# Fitting a minibinder to a greasy patch ringed by charge

The site on this bacterial NADPH-dependent FMN reductase-like domain-containing protein posed a mixed chemical problem. A helix and its neighboring loops displayed hydrophobic side chains among arginines, carboxylates and amides. A binder had to cover the greasy surface without leaving those polar groups cut off from both water and partners.

Target sequence: MNRLIISGSPRARGRSAGLAEALRFAFDEEGAGKTDLVLLSDVHIAPCTGCEACAANIGRNELYCIIADDMVRVRTLLNACDELVLVSPVYFAGAPAQLKSFLDRLQPYFYANWRAKPKRPASLYVVGEGGDPHGFVPLVGEVRSALAVAGFALKDVHDWVELISPDGALPEGADPVHDGRVHPASTYTCTSPDGTWPRSVQQGEV

Starting minibinder, 70 residues: QRPLIAKTKEELIAFQRENAAFLLELKGDDPEFRKAVEEDLEEMEEAEDLDEAFEIFSRYSKIYEEMLRR

Modelled complex:
């Protein structure tokens, strides 16, 4: 099994990078395949310009993008992996700009209809100081939506908020794969379990 | 540092030459993979225009992806 870990943080060192490196080490110790690691802080991925060139090239060049930058490298690994692991801090309840640029650059997959392919598993590991009154539901929504376009199913969200030191040190003896607060991605939807946006909850309501 | 919108065959080839170091870091110890990278660049040099060069670029991208899955 080939795994790809992407850290979406703008910081080369910190909570996201620390957890991503710990995950790479843990997966390498399993010996079940190759694990690649990309820190988005180490690459240059320009934002999608909305030019629609990918749509215009569907019959000729699948996954075409006129922007030739490090997205080419990330796409090579993304297409070759069996499982995606995304590590992200929370910036204003959502993705940092660097991660959002990566997610938006998945637009060619939409036109190539990779959503219809057999789904590959993905997981999201969330880090941060905590204290955002909106939590990180928007981050999960952005990630889930974009990854589905690229042919992934976001399975689990691993909540590491408030659990990692600012310098990226995990708690002593922590298992980076299992010791976060783990929930199905559906827990973090933009709609309530009954299909509506959350409101003030009356006792006994779902 | 900078997105490149390749306007010419030569610009796309220059980008892929820089990308070759990344590819060889991934699997450059495999002679078959190394040969594919060399053939990619050779075929792109022989392309008549940018459109043909992009087609070669795209085809080799799929070849690399398949070899990485092995």
């Amino acid at each position: 099994m080939n795994r790809l870990i992407i850290s979406g943080s703008p910081r080369a060192r910190g909570r996201s990078a620390g957890l991503a490196e710990a995950l790479r080490f843990a997966f390498d110790e399993e010996g079940a395949g190759k694990t690649d690691l990309v820190l988005l802080s180490d690459v240059h991925i320009a934002p999608c310009t909305g030019c629609e060139a990918c749509a215009a090239n569907i019959g000729r060049n699948e996954l075409y993008c006129i922007i030739a930058d490090d997205m080419v490298r990330v796409r090579t690994l993304l297409n070759a992996c069996d499982e995606l692991v995304l590590v992200s801090p929370v910036y204003f309840a959502g993705a940092p700009a660097q991660l959002k640029s990566f997610l938006d650059r998945l637009q060619p997959y939409f036109y190539a209809n990779w959503r219809a392919k057999p789904k590959r598993p993905a997981s999201l590991y969330v880090v941060g100081e905590g204290g955002d009154p909106h939590g990180f539901v928007p981050l999960v929504g952005e990630v889930r939506s974009a990854l589905a376009v690229a042919g992934f199913a976001l399975k689990d969200v691993h909540d590491w908020v408030e659990l990692i030191s600012p310098d990226g040190a995990l708690p002593e003896g922590a298992d980076p794969v299992h010791d976060g607060r783990v929930h199905p991605a559906s827990t973090y939807t933009c709609t309530s379990p009954d299909g509506t946006w959350p409101r003030s909850v009356q006792q006994g309501e779902v | 540092q900078r997105p490149l919108i390749a306007k010419t065959k030569e610009e796309l080839i220059a980008f892929q030459r820089e990308n070759a170091a990344f590819l060889l870091e991934l699997k450059g110890d495999d002679p078959e993979f190394r040969k594919a990278v060399e053939e990619d660049l050779e075929e792109m040099e022989e392309a008549e225009d940018l459109d043909e060069a992009f087609e070669i670029f795209s085809r080799y991208s799929k070849i690399y992806e398949e070899m990485l899955r092995r």

Every structure and binding effect described here was predicted by computation, not measured. Each candidate carried one or two replacements and was compared with the incumbent, the best design up to that point.

## The target's loop and helix

The first candidate changed L to M at position 4, in the binder's opening loop, and S to R at position 58, in its third helix. L4 had rested against target A68, their backbones hydrogen bonded, while S58 had hydrogen bonded to target N61. Computed binding went down sharply, and no reliable complex emerged. Arginine may have been too bulky for the serine's place, but the two effects could not be separated.

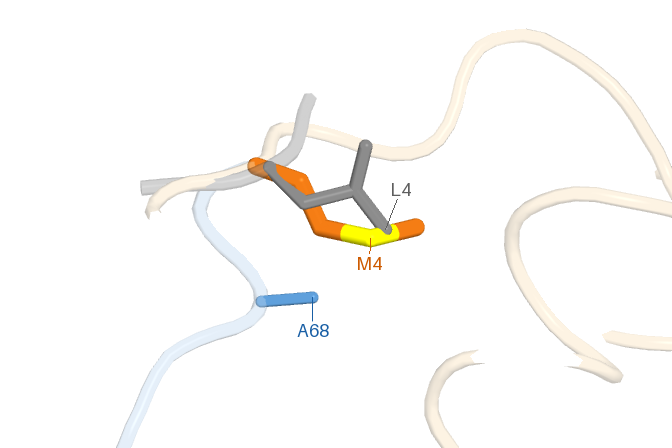
L to M at position 4, laid onto the earlier pose near target A68, with the old side chain gray, the new one orange and the target blue. Here and below, any dashes link polar atoms that lie close in one sampled model; the text goes by what most predictions agree on, which may be fewer bonds.

Next came F to A at position 54 and F to Y at position 57, both in the third helix, where the rings had touched target Y64 and V72, respectively. Predicted affinity was far lower. The binder could not be placed with confidence. Removing one ring, or pushing a hydroxyl toward hydrophobic surface with the other, might have been responsible.

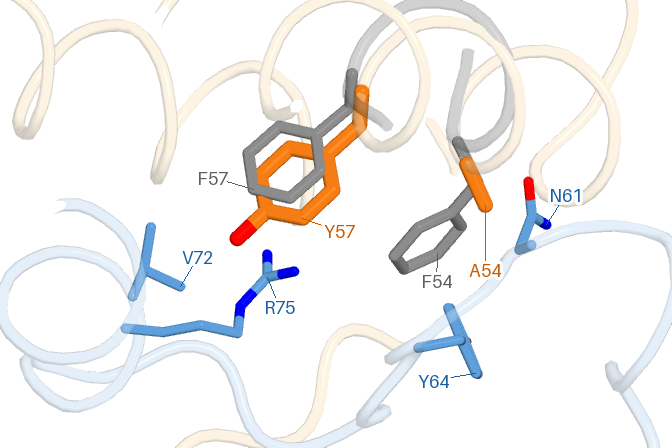
F to A at position 54 and F to Y at position 57, with target N61, Y64, V72 and R75.

In the first helix, F to E at position 22 replaced a ring that had lain against target R73 and L77. Computed binding dropped steeply, leaving no dependable pose. Although glutamate can pair with arginine, this spot apparently needed a nonpolar surface to cover the leucine and the arginine's carbon chain.

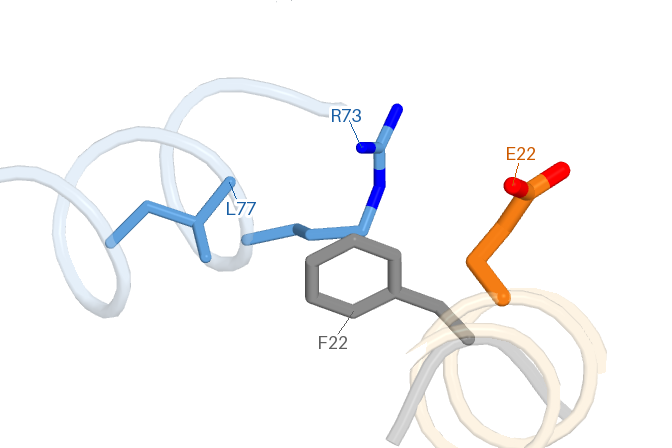
F to E at position 22, with target R73 and L77.

Another candidate combined L to Y at position 4 with F to W at position 22. The leucine had contacted target A68, and the phenylalanine target R73 and L77. Predicted affinity was higher, and this became the incumbent. W22 kept both contacts and added target T76, whereas Y4 only grazed target N57, R60 and I66. The broader indole was a plausible source of the gain, though neither replacement was tested alone.

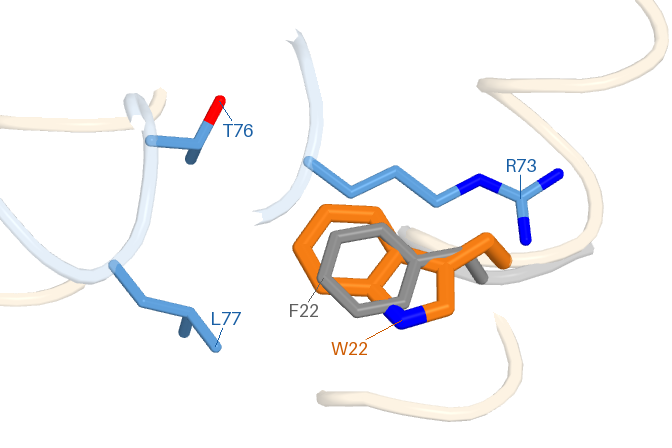
F to W at position 22, with target R73, T76 and L77.

On that background, Y to R at position 4 was paired with F to K at position 15. Y4 had brushed the target loop, and F15, in the first helix, had covered target A68 and V72. Computed binding went far down. No trustworthy pose remained, perhaps because lysine brought a charge onto hydrophobic surface, although the arginine could also have contributed.

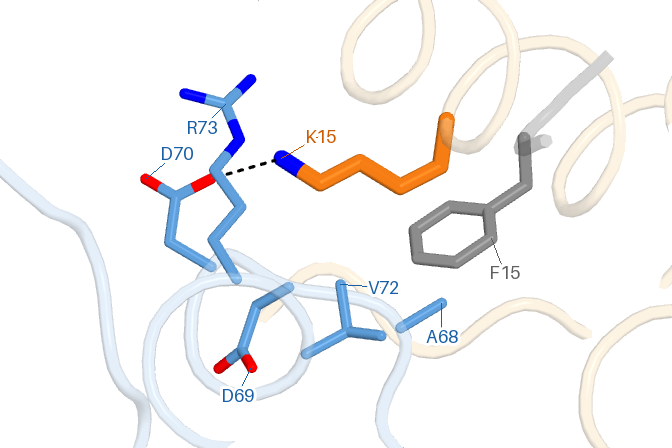
F to K at position 15, with target A68, D69, D70, V72 and R73.

## The rim of the interface

A to E at position 14 altered a first-helix residue with no steady target contact. Predicted affinity was about the same, so the incumbent stayed. The glutamate found no lasting partner either, which probably explained the indifference. Elsewhere, binder D51 gained a salt bridge to target R60.

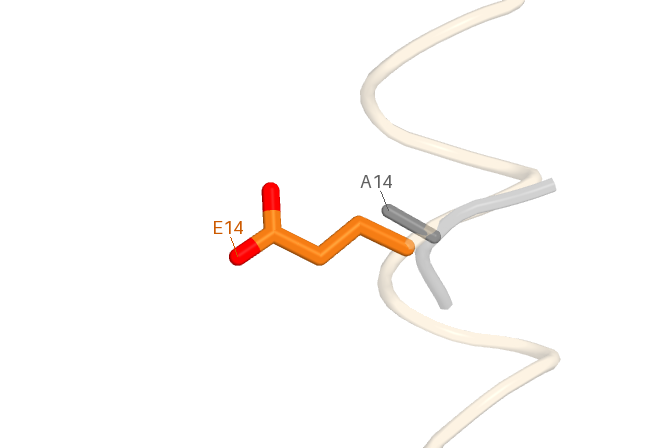
A to E at position 14, with no target residue near enough to draw.

Near the end of the third helix, L to T at position 68 replaced a residue that had leaned on target A80 and hydrogen bonded through its backbone to target N2. Computed binding went down. Threonine scarcely reached A80, and the binder shifted, gaining contacts with target R73 and I66 but losing hydrogen bonds to target N79 and the contact between binder L26 and target L77. The longer leucine may have helped seat this end of the helix.

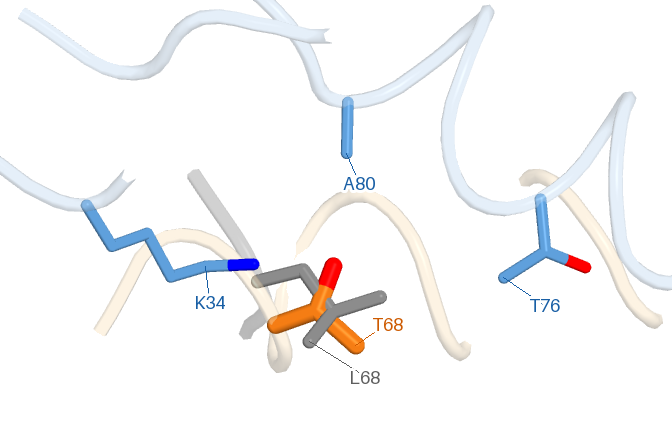
L to T at position 68, with target K34, T76 and A80.

At the other end of that helix, D to E at position 51 lengthened a side chain that had only skimmed target R60 in the incumbent. Computed binding went up, and the replacement was kept. E51 lay against R60 and formed a salt bridge with it. The extra methylene probably allowed a more comfortable pairing, since aspartate had regained this bridge earlier without evident benefit.

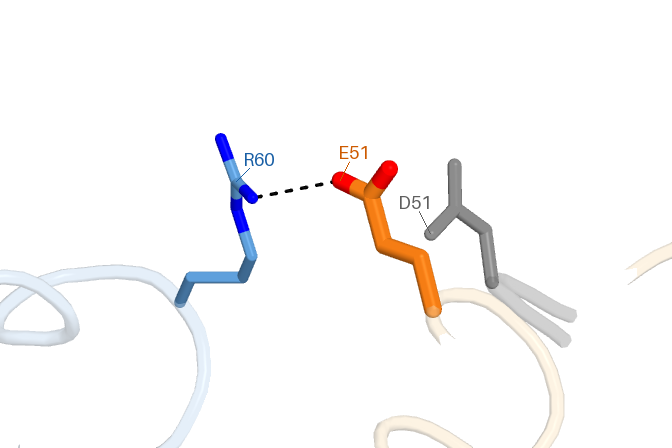
D to E at position 51, with target R60.

K to L at position 62 exchanged a third-helix lysine that had formed a salt bridge with target E62. Predicted affinity was much lower. Leucine made no steady contact, and packing against target N61 and A80 was lost despite new contacts with target I67 and R73. Losing the charge pair may have contributed, along with these wider rearrangements.

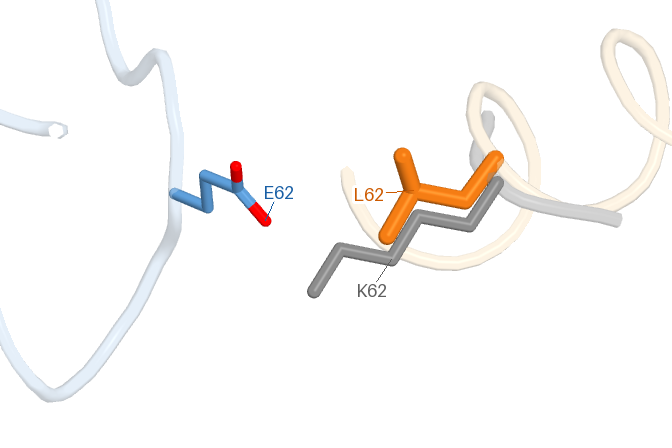
K to L at position 62, with target E62.

## The central patch and its flanking loop

Two third-helix replacements followed, F to H at position 54 and S to A at position 61. F54 had touched target Y64, while S61 had no regular partner. Predicted affinity was higher, and both passed into the new incumbent. H54 still met Y64, A61 stayed free of steady contact, and binder S58 stopped packing against target N61. These contacts did not explain the gain. Alanine's preference for helices and histidine's greater polarity were both possible causes.

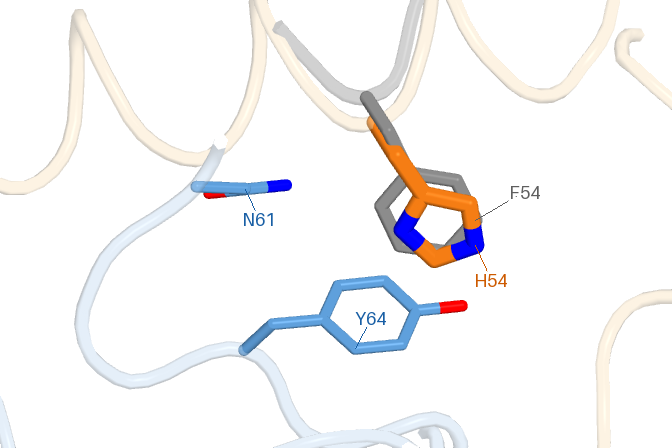
F to H at position 54, with target N61 and Y64.

F to L at position 15 replaced the ring spanning target A68, D69 and V72. The result was a large fall in computed binding. Leucine reached only A68, and binder L26 lost target L77, although contacts appeared with target H44 and R73. Hydrophobicity alone seemed insufficient here without the ring's breadth.

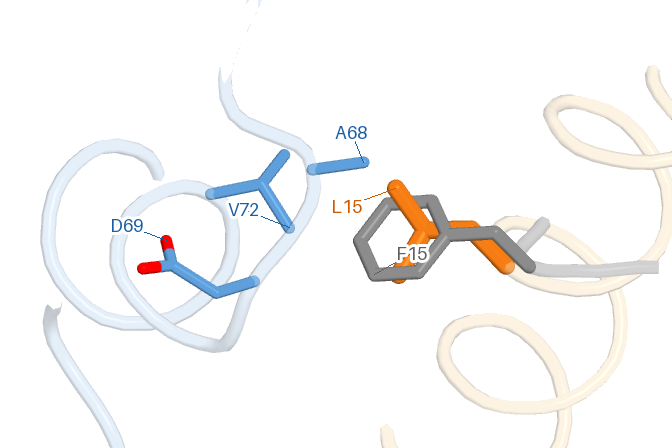
F to L at position 15, with target A68, D69 and V72.

The next candidate joined I to Y at position 5 with K to R at position 62. I5, in the opening loop, had sat against target I66, and K62 by now only grazed target E62. Predicted affinity came out far lower. Yet Y5 touched target T49, I66 and I67 and hydrogen bonded to T49, while R62 formed a salt bridge with target E62 and touched target L63. The cost may have arisen elsewhere: hydrogen bonds to target N61 and N2 disappeared, and binder R69 approached the like-charged target R120. Richer local contacts did not guarantee a better design.

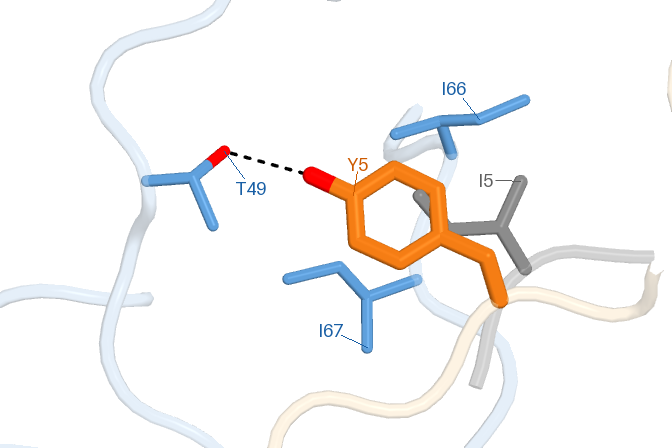
I to Y at position 5, with target T49, I66 and I67.

In the same loop, A to P at position 6 changed a residue in faint contact with target I66. Computed binding rose, making this the incumbent. Proline settled against target A68. Its ring restricts the backbone, so it may also have held the loop in a suitable shape.

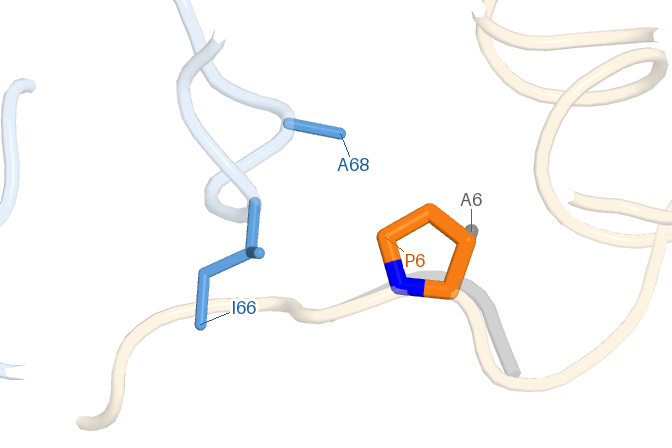
A to P at position 6, with target I66 and A68.

F to R at position 15 again replaced the ring over target A68, D69 and V72. Predicted affinity was lower. Arginine touched A68 and hydrogen bonded to its backbone, but left the other two residues. As with leucine, reduced coverage was the likely cost, and a new hydrogen bond from binder N19 to target R73 apparently did not repay it.

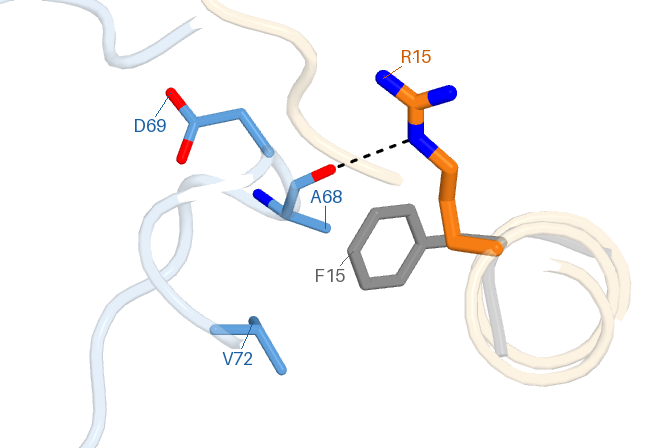
F to R at position 15, with target A68, D69 and V72.

## The polar stretch around target N61

E to D at position 55 shortened a third-helix side chain that had formed a salt bridge with target R60. Computed binding was essentially unchanged, and the incumbent stood. Aspartate kept the bridge and hydrogen bonded to target N61, while binder S58 traded its own hydrogen bond to N61 for packing. Gain and loss plausibly cancelled.

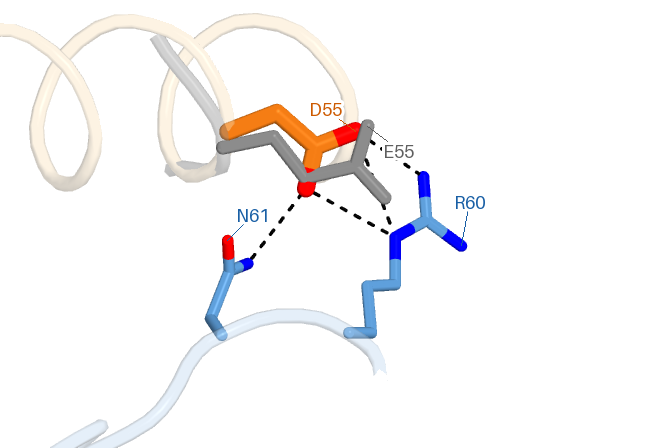
E to D at position 55, with target R60 and N61.

S to Q at position 58 replaced the serine that had hydrogen bonded to target N61. Predicted affinity stayed about level, so serine was retained. Glutamine rested against N61 and hydrogen bonded to the backbone of target E62, seemingly an even exchange.

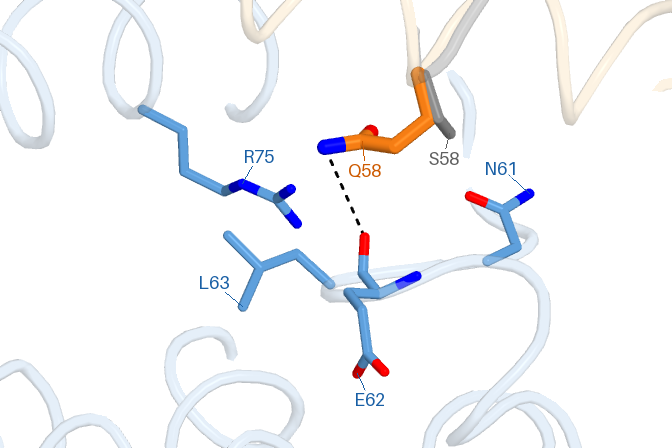
S to Q at position 58, with target N61, E62, L63 and R75.

## The interface as a whole

The best design was the incumbent established by A to P at position 6. It carried Y4, P6, W22, E51, H54 and A61, and had a confidently modelled interface and far higher predicted affinity than the start.

Final sequence: QRPYIPKTKEELIAFQRENAAWLLELKGDDPEFRKAVEEDLEEMEEAEDLEEAHEIFSRYAKIYEEMLRR

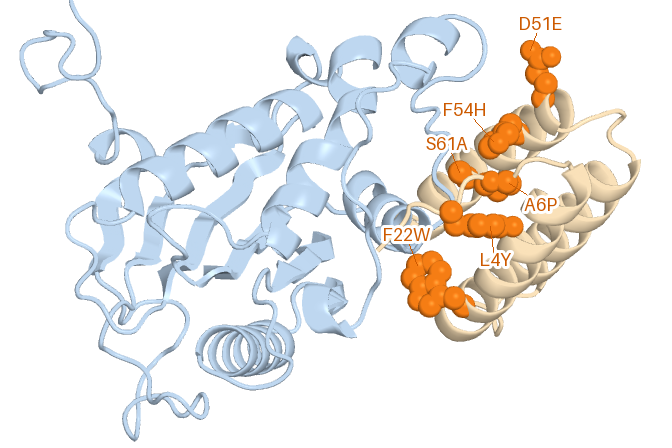
The final complex, with the target pale blue, the binder pale orange and the side chains that differ from the start as orange spheres.

The predictions favored broad aromatic side chains on the binder's first helix: F15 over target A68, D69 and V72, and W22 across target R73, T76 and L77, with binder L26 alongside. In the opening loop they favored proline at position 6. Nearby, I5 covered target I66 and I67, and Y4, which arrived together with W22, ended up backbone-bonded to target A68.

Along the third helix, they favored glutamate at position 51 facing target R60, lysine over leucine at 62, and leucine at 68 against target A80. Either acid served at 55, and serine or glutamine at 58. H54 and A61 were supported only as a pair. Binder F57 on target V72, and binder E65 and R69 at target N79, completed the interface but were never tested alone.

The predictions disfavored leucine or arginine at binder position 15, an acid at 22 and the shorter threonine at 68. More broadly, they argued against giving up hydrophobic coverage in return for new polar contacts.